Antibody variants against an Actinomycetes cold-shock protein

How does an antibody cover a surface where carboxylates sit right beside nonpolar side chains? Burying hydrocarbon is generally favorable, while taking water away from a charge is costly. That is the problem posed by this largely helical site on a cold-shock protein from Actinomycetes. Every structure and binding effect here is computed, not measured.

The target sequence is: MPTGRVKWYDVEKGFGFLSQDEGEDVYVRSSALPKGVEALKPGQRVEFGMAAGRRGPQALSLKLLEPPPSVRGGQARKEPAAHPRQAPDDLHGMIEDMITLLEAKVQPDLRRGKYPDRKTAQRIAEVVRGVARELDQ

The starting antibody Fv is: VH: QVQLVQSGAEVKKPGSSVKVSCKASGYTFTDYAMSWVRQAPGQGLEWIGGIRPDTGSTNYNAKFQGRVTITVDKSTTTAYMELSSLRSEDTAVYFCARGRSNDKGDNELVWGQGTTVTVSS VL: DIQMTQSPSSLSASVGDRVTITCKASQSVAFLVAWYQQKPGKAPKFLIYAAMLSASGVPDRFSGSGSGTDFTLTISSLQPEDFATYFCQQYRNGRWTFGQGTKLEIK

A model of the two together, with the target as the first chain:
Amino acid sequence: MPTGRVKWYDVEKGFGFLSQDEGEDVYVRSSALPKGVEALKPGQRVEFGMAAGRRGPQALSLKLLEPPPSVRGGQARKEPAAHPRQAPDDLHGMIEDMITLLEAKVQPDLRRGKYPDRKTAQRIAEVVRGVARELDQ
Amino acid sequence: QVQLVQSGAEVKKPGSSVKVSCKASGYTFTDYAMSWVRQAPGQGLEWIGGIRPDTGSTNYNAKFQGRVTITVDKSTTTAYMELSSLRSEDTAVYFCARGRSNDKGDNELVWGQGTTVTVSS
Amino acid sequence: DIQMTQSPSSLSASVGDRVTITCKASQSVAFLVAWYQQKPGKAPKFLIYAAMLSASGVPDRFSGSGSGTDFTLTISSLQPEDFATYFCQQYRNGRWTFGQGTKLEIK
């Protein structure tokens, strides 16, 4: 029986791919998962049957050689962790600090026709990206 | 000048309570949050909790939840921190600290001078 | 709550040395980090906020950097008055957590 590791699995789309110990990557559908297993986590070791499919080899009768991080009562899920939304007052403070930083460390040089030095620019860019991430929620 | 003046040193027995005061002056009291921080001898800083004077809303470190009460008196511009069920490990210097303004105030954090609380049997 | 892990816990250095102290947050705090200096028997002195903004009257030799989880305080050329204990603090969501401190001693 072929063995390998889960390469990735998309629980919402109901398919993924396995890497074999020897051979090509193998397509896996939700229908091949063991009873009580709703998702696969990247890196899980698996044993499986194979059949020829339209898009190359396809897994059949998947067996987990190591348990998932959660069992059937809990869901093994492949979703990004939800980022807690900042309260409006906290985001207000972040934006004020960003404006202060831009006025203190960037604008004086630009008014003189100079660019801020590279290290200062990189540090400020990190702050701006931080604010942008909070606004994109 | 912005000042935070705290009440004097206290010596307490285990099981009792202490209430430390922090008199604020030189700024609009309701524009800034007030926090309490302690430092045990030879140890680092530990946040106890804070209060918004304008709303009375409090936020506590879970370690102190149920034993601490932070209040303000807007008419005297004074913040209070009361810690109950005192133990020897509560021996520390207790500081009040003004947080940053939610308006066009200054961004300087200001600390009180500290209040030494000694808990001994 | 978010933990702040500060390193080193102590450091020996000479006047004129460049010193770097680091702080690592257990989860992202964006840039909401402050740095303090404390001398024995005194209240902490505010140095840096928003990871890199200097408080009023803080000498230029003090600088901060970082975002997310990794933060640094740098003293570019130590002076005799800089021998003290230094703390980082996160203040995301109005809840404060301090690093355990770095004692900076004369060599």

Numbering runs sequentially along each chain. Antibody residues are marked heavy or light, and all others belong to the target. At the start, heavy Arg52, heavy Arg100 and light Arg92 form salt bridges with Asp89, Asp97 and Glu134, respectively, while the light chain covers Met94, Leu101, Val127 and Val131. Each round mutates the best design so far, the parent, and is judged against it.

We begin in CDR-H3 with heavy N102Y and heavy G105R, and the pair is predicted to bind far better. Heavy Gly105 has no lasting contact, whereas the arginine lies against Glu96 and Ile99 and forms a salt bridge with Glu103. The tyrosine only grazes His92, as the asparagine does, and also brushes Asp89. Elsewhere, light Tyr49 settles against Asp97. A long cation among acids looks like the main gain, though this round cannot separate the mutations. Both carry forward.

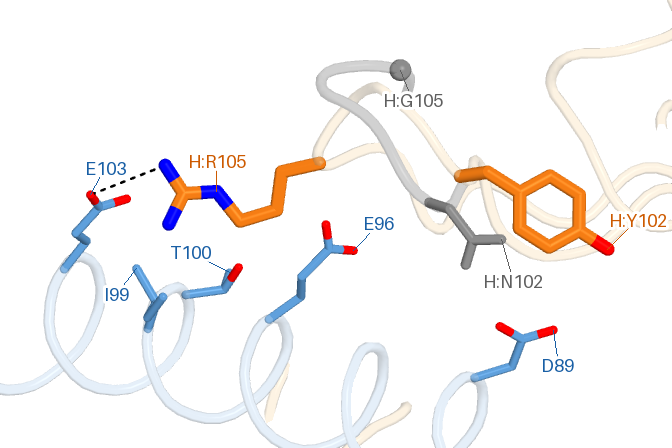
Heavy G105R and N102Y near target Asp89, Glu96, Ile99 and Glu103, with the old binder overlaid on the new pose, old side chains gray, new ones orange and target residues blue. The close-ups each come from a single predicted structure, whose polar contacts are dashed; the description keeps to bonds found in a majority of the models.

Round two makes light A30I in CDR-L1, which is expected to help. The alanine scarcely reaches Met94, while the isoleucine rests on Gly130 and Glu134. Glycine leaves a helix surface open, and a larger side chain probably fills that space. Although light Arg92 lets go of Gln86 and light Ala50 of Leu101, this becomes the parent.

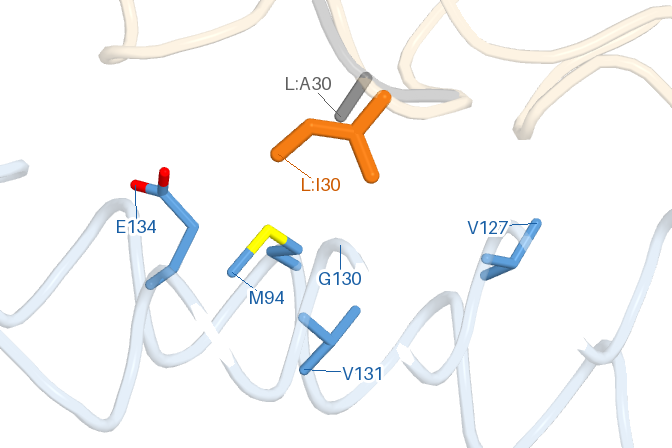
Light A30I with target Met94, Gly130 and Glu134.

Next, light M52L in CDR-L2 is predicted to destabilize the complex. The methionine spans Leu101 and Arg123, but leucine keeps only Leu101. Both are nonpolar, so the likely difference is the reach and flexibility of an unbranched chain. Methionine stays.

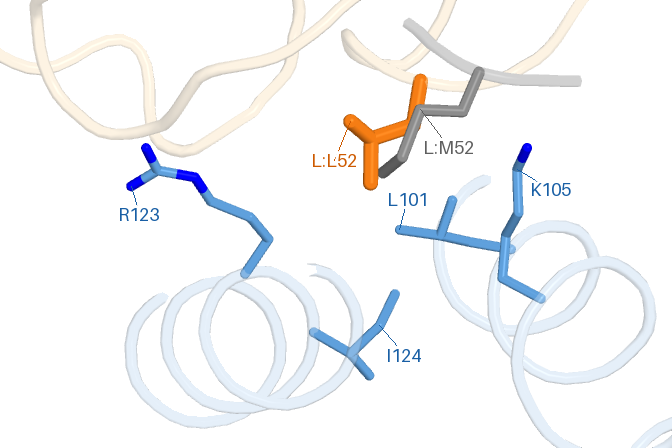
Light M52L with target Leu101, Lys105, Arg123 and Ile124.

Heavy R105L, in round four, is inferior by the score. In this parent the arginine lies along Glu96 and Ile99 and pairs with both Glu96 and Glu103. Leucine merely brushes Glu96, suggesting that hydrocarbon alone cannot replace a long, charged side chain here. We keep the arginine.

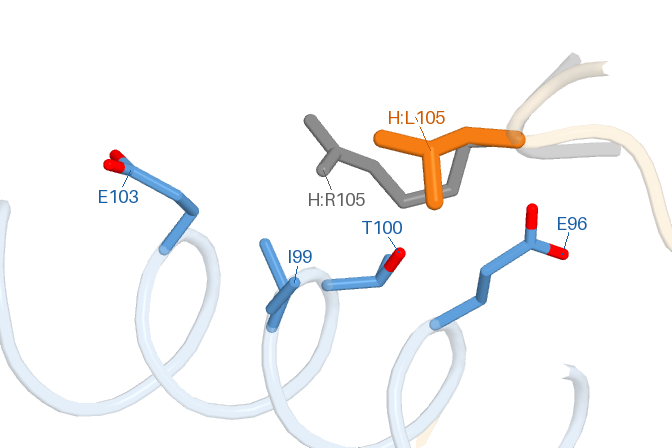
Heavy R105L with target Glu96, Ile99 and Glu103.

Round five combines heavy R100W with light L53A and is predicted to bind worse. Heavy Arg100, in CDR-H3, hydrogen-bonds to the Gly93 backbone and pairs with Asp97, while tryptophan finds no stable partner. In CDR-L2, the alanine only skims Thr100 and Leu101, which the leucine covers. Heavy Asn107 also loses its hydrogen bond to Asp97, and heavy Arg105 its bridge to Glu103. Either mutation could contribute, and neither is kept.

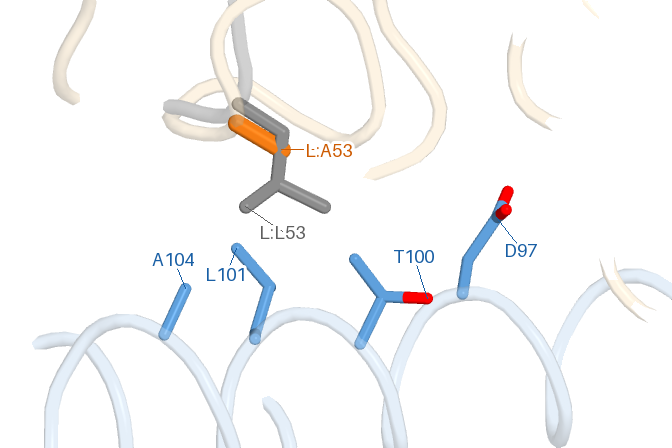
Light L53A with target Asp97, Thr100, Leu101 and Ala104.

Heavy R100P together with light M52L is expected to hurt. Proline gives up the arginine's hold on Gly93 and Asp97, and leucine trades methionine's packing for faint contact with Leu101 and Lys105. The pose shifts, with heavy Lys104 taking over Asp97 while heavy Arg105 loses its packing and its Glu103 bridge. The substitute charge pair apparently cannot cover these losses, and the parent stands.

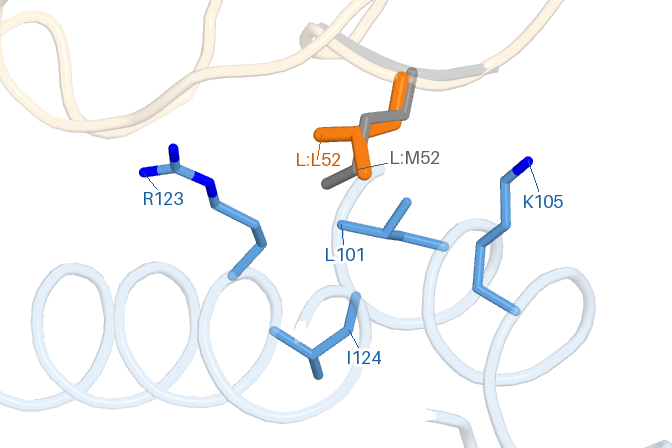
Light M52L with target Leu101, Lys105 and Arg123.

Round seven takes light L53A alone, and predicted binding is about unchanged. Contact with Thr100 and Leu101 thins, the pose shifts, and light Ala50 moves onto Leu101, perhaps compensating. The bridge from heavy Arg105 to Glu103 also goes, so that pair alone seems dispensable. We keep the parent, and can now infer that heavy R100W is the main liability in round five.

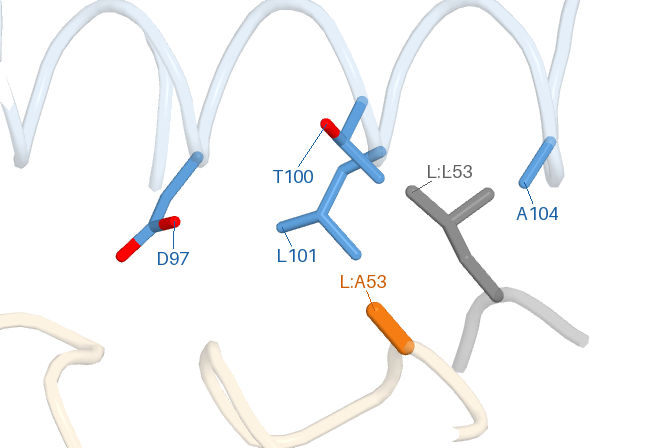
Light L53A with target Thr100 and Leu101.

Light I30F with light L53A comes out roughly level by the score. The phenylalanine keeps isoleucine's contacts with Gly130 and Glu134 and adds Met94, while the alanine again loosens contact with Thr100 and Leu101. Since light L53A alone is neutral, the ring seems tolerated here without offering an advantage. Neither is adopted.

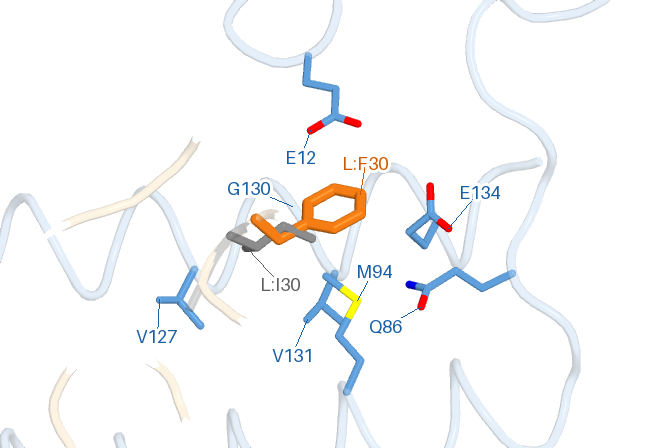
Light I30F with target Met94, Gly130 and Glu134.

In round nine, heavy R100P and heavy Y102P are predicted to destabilize the complex. The first removes the arginine's bonds to Gly93 and Asp97. The second exchanges tyrosine's packing against Asp89 for contact with His92, Gly93 and Glu96. Heavy Arg105 also loses its packing and its Glu103 bridge. Proline restricts the backbone, so the pair may reshape the loop, and we leave both behind.

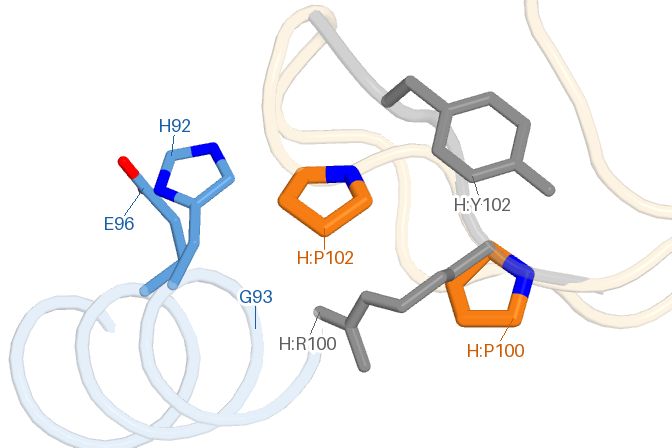
Heavy R100P and Y102P with target His92, Gly93 and Glu96, the old binder overlaid on the new pose.

Pairing light I30F with light M52L gives a design predicted to bind far worse. The ring touches Met94 and Glu134 but gives up Gly130, the leucine loses Arg123, and light Arg92 no longer pairs with Glu134. Light M52L is already unfavorable alone, and the broken salt bridge may deepen the penalty. The parent remains.

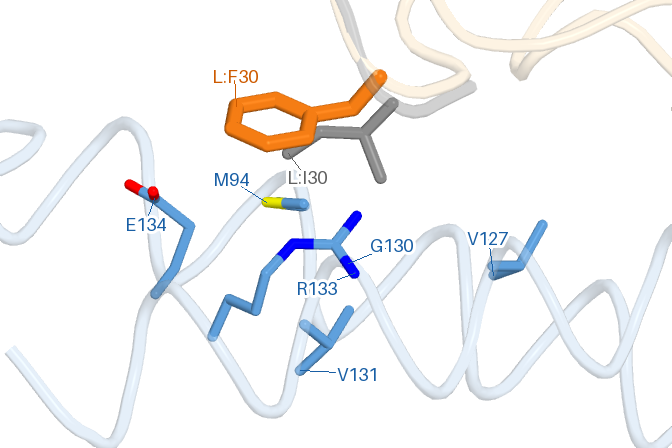
Light I30F with target Met94, Gly130, Arg133 and Glu134.

Round eleven, heavy S101T with light Y49V, is far inferior by the score. Neither serine nor threonine at heavy 101 steadily touches the target. Light Tyr49, a framework residue, leans on Asp97, and valine falls short of it. Hydrogen bonds from heavy Arg100 to Gly93 and heavy Asn107 to Asp97 vanish too, as does the Glu103 bridge. The ring may brace CDR-H3, or the threonine may disturb it from within. Both are dropped.

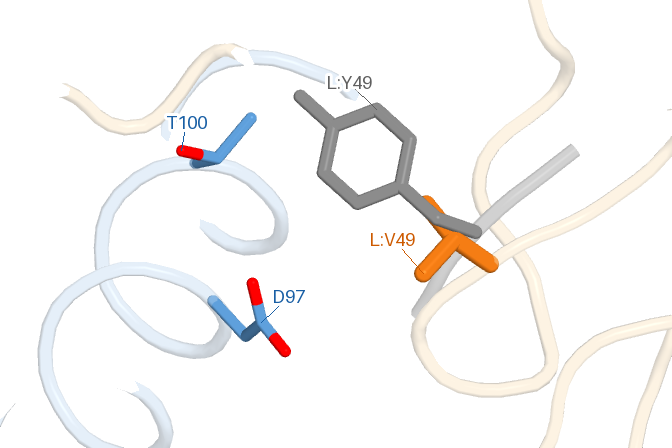
Light Y49V with target Asp97 and Thr100.

Heavy R105S plus light I30F is expected to hurt. Serine still touches Glu96 but loses Ile99 and both of the arginine's salt bridges. The phenylalanine adds Met94 to Gly130 and Glu134, as it does harmlessly in round eight, so suspicion falls on the missing arginine. We stay with the parent.

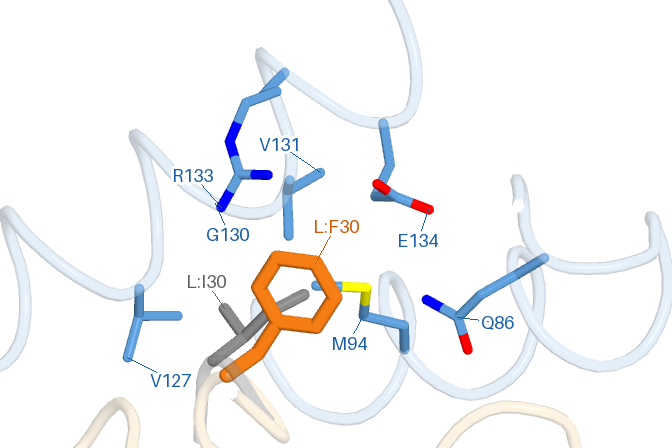
Light I30F with target Met94, Gly130, Val131 and Glu134.

With heavy Y102K and light F31R, predicted binding is far worse. No reliable pose emerges, so the new contacts cannot be described. In the parent, heavy Tyr102 rests on Asp89, and light Phe31 nestles among Met94, Asp97, Met98, Leu101, Val127 and Val131. Putting a charge into that mostly nonpolar patch is the plausible cause, although the lysine is not tested separately. Neither carries forward.

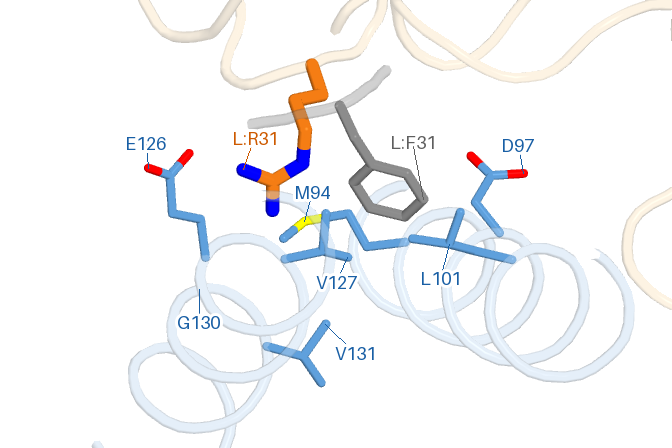
Light F31R with target Met94, Leu101, Val127 and Val131.

Light N93K, in CDR-L3, makes little difference by the score. The asparagine hydrogen-bonds to Gln86, while the lysine simply lies against it. Gln86 sits in a loop, where water may readily replace the lost bond. The parent is retained.

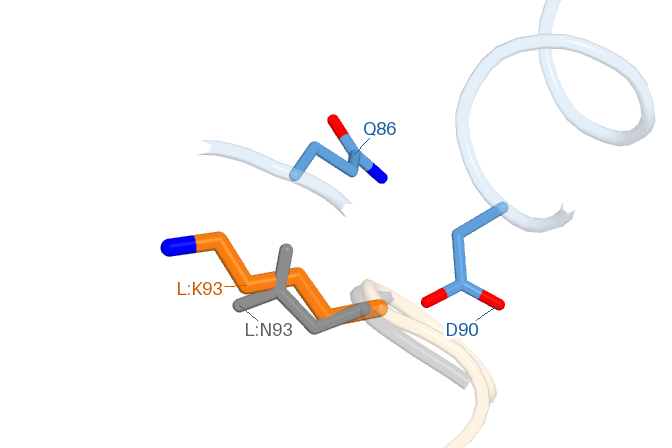
Light N93K with target Gln86 and Asp90.

Round fifteen joins heavy R105T to light M52L and is predicted to destabilize the complex. Threonine holds none of the arginine's contacts with Glu96, Ile99 or Glu103. The leucine keeps Leu101 and swaps Arg123 for Lys105. Heavy Lys104 gains a bridge to Asp89, but heavy Asn107 releases Asp97. The result fits the earlier single mutations at both positions, and the pair is set aside.

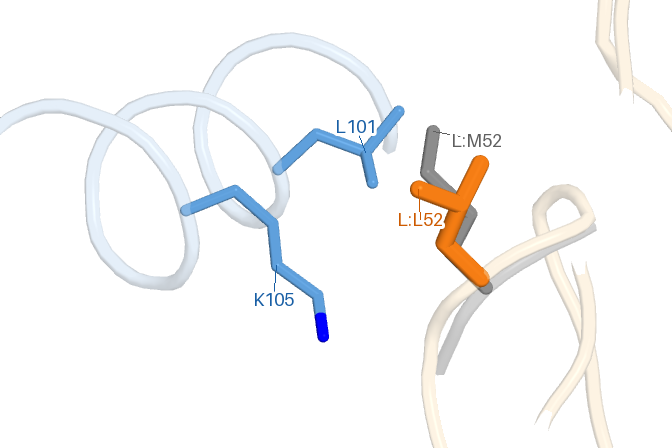
Light M52L with target Leu101 and Lys105, the old binder overlaid on the new pose.

Heavy D103Y with light I30M is predicted to stabilize the complex. The methionine keeps Gly130 and Glu134 and extends to Met94 and Val131, perhaps because it can bend along the surface. Light Met52 also gains a backbone hydrogen bond with Lys105. Heavy 103 has no persistent contact before or after, though removing a negative charge near an acidic site could matter. The credit cannot be divided, and both enter the parent.

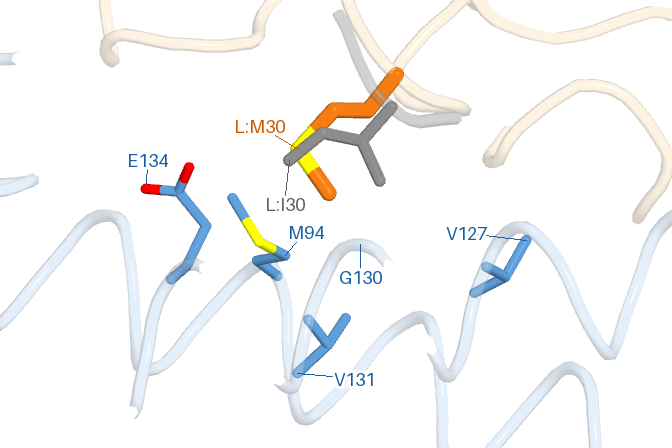
Light I30M with target Met94, Gly130, Val131 and Glu134.

Light Y49F is expected neither to help nor to hurt. Phenylalanine sits against Asp97 just as tyrosine does. Elsewhere, heavy Arg52 adds packing against Asp89, and light Met52 loses its hydrogen bond with Lys105. The hydroxyl appears unnecessary, but with no gain the tyrosine stays.

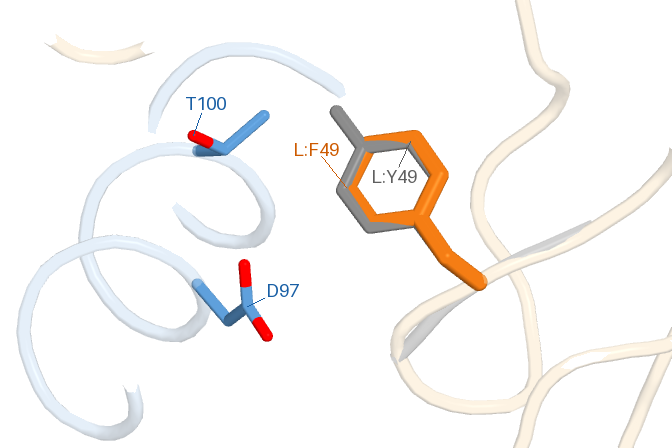
Light Y49F with target Asp97 and Thr100.

The best design overall comes from round sixteen and differs from the start by heavy N102Y, D103Y and G105R and light A30M. It is predicted to bind far better than the start, with a confidently modelled interface.

Its sequence is: VH: QVQLVQSGAEVKKPGSSVKVSCKASGYTFTDYAMSWVRQAPGQGLEWIGGIRPDTGSTNYNAKFQGRVTITVDKSTTTAYMELSSLRSEDTAVYFCARGRSYYKRDNELVWGQGTTVTVSS VL: DIQMTQSPSSLSASVGDRVTITCKASQSVMFLVAWYQQKPGKAPKFLIYAAMLSASGVPDRFSGSGSGTDFTLTISSLQPEDFATYFCQQYRNGRWTFGQGTKLEIK

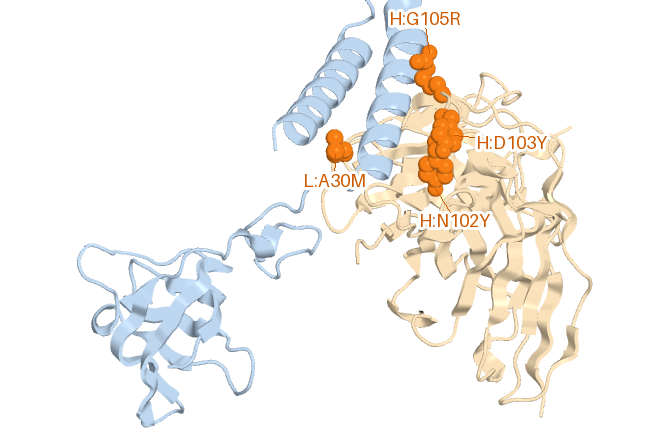
The whole final complex, with the target pale blue, the binder pale orange and side chains that differ from the start as orange spheres.

So what does this target want? For its acids, the predictions favor long cations, above all heavy Arg100 at Asp97 and heavy Arg105 along Glu96, Ile99 and Glu103. Heavy Arg52 and light Arg92 add salt bridges, though neither is varied. For its nonpolar patch, they favor light Phe31 at the center, flanked by flexible methionines at light 30 and light 52, with an aromatic ring at light 49 beside Asp97. Light 53 tolerates alanine, and light 93 lysine.

The predictions disfavor shorter, uncharged residues at heavy 105 and leucine at light 52. On the less direct evidence of paired mutations, they also argue against replacing heavy Arg100, putting prolines into CDR-H3, shrinking light 49 or placing a charge at light 31.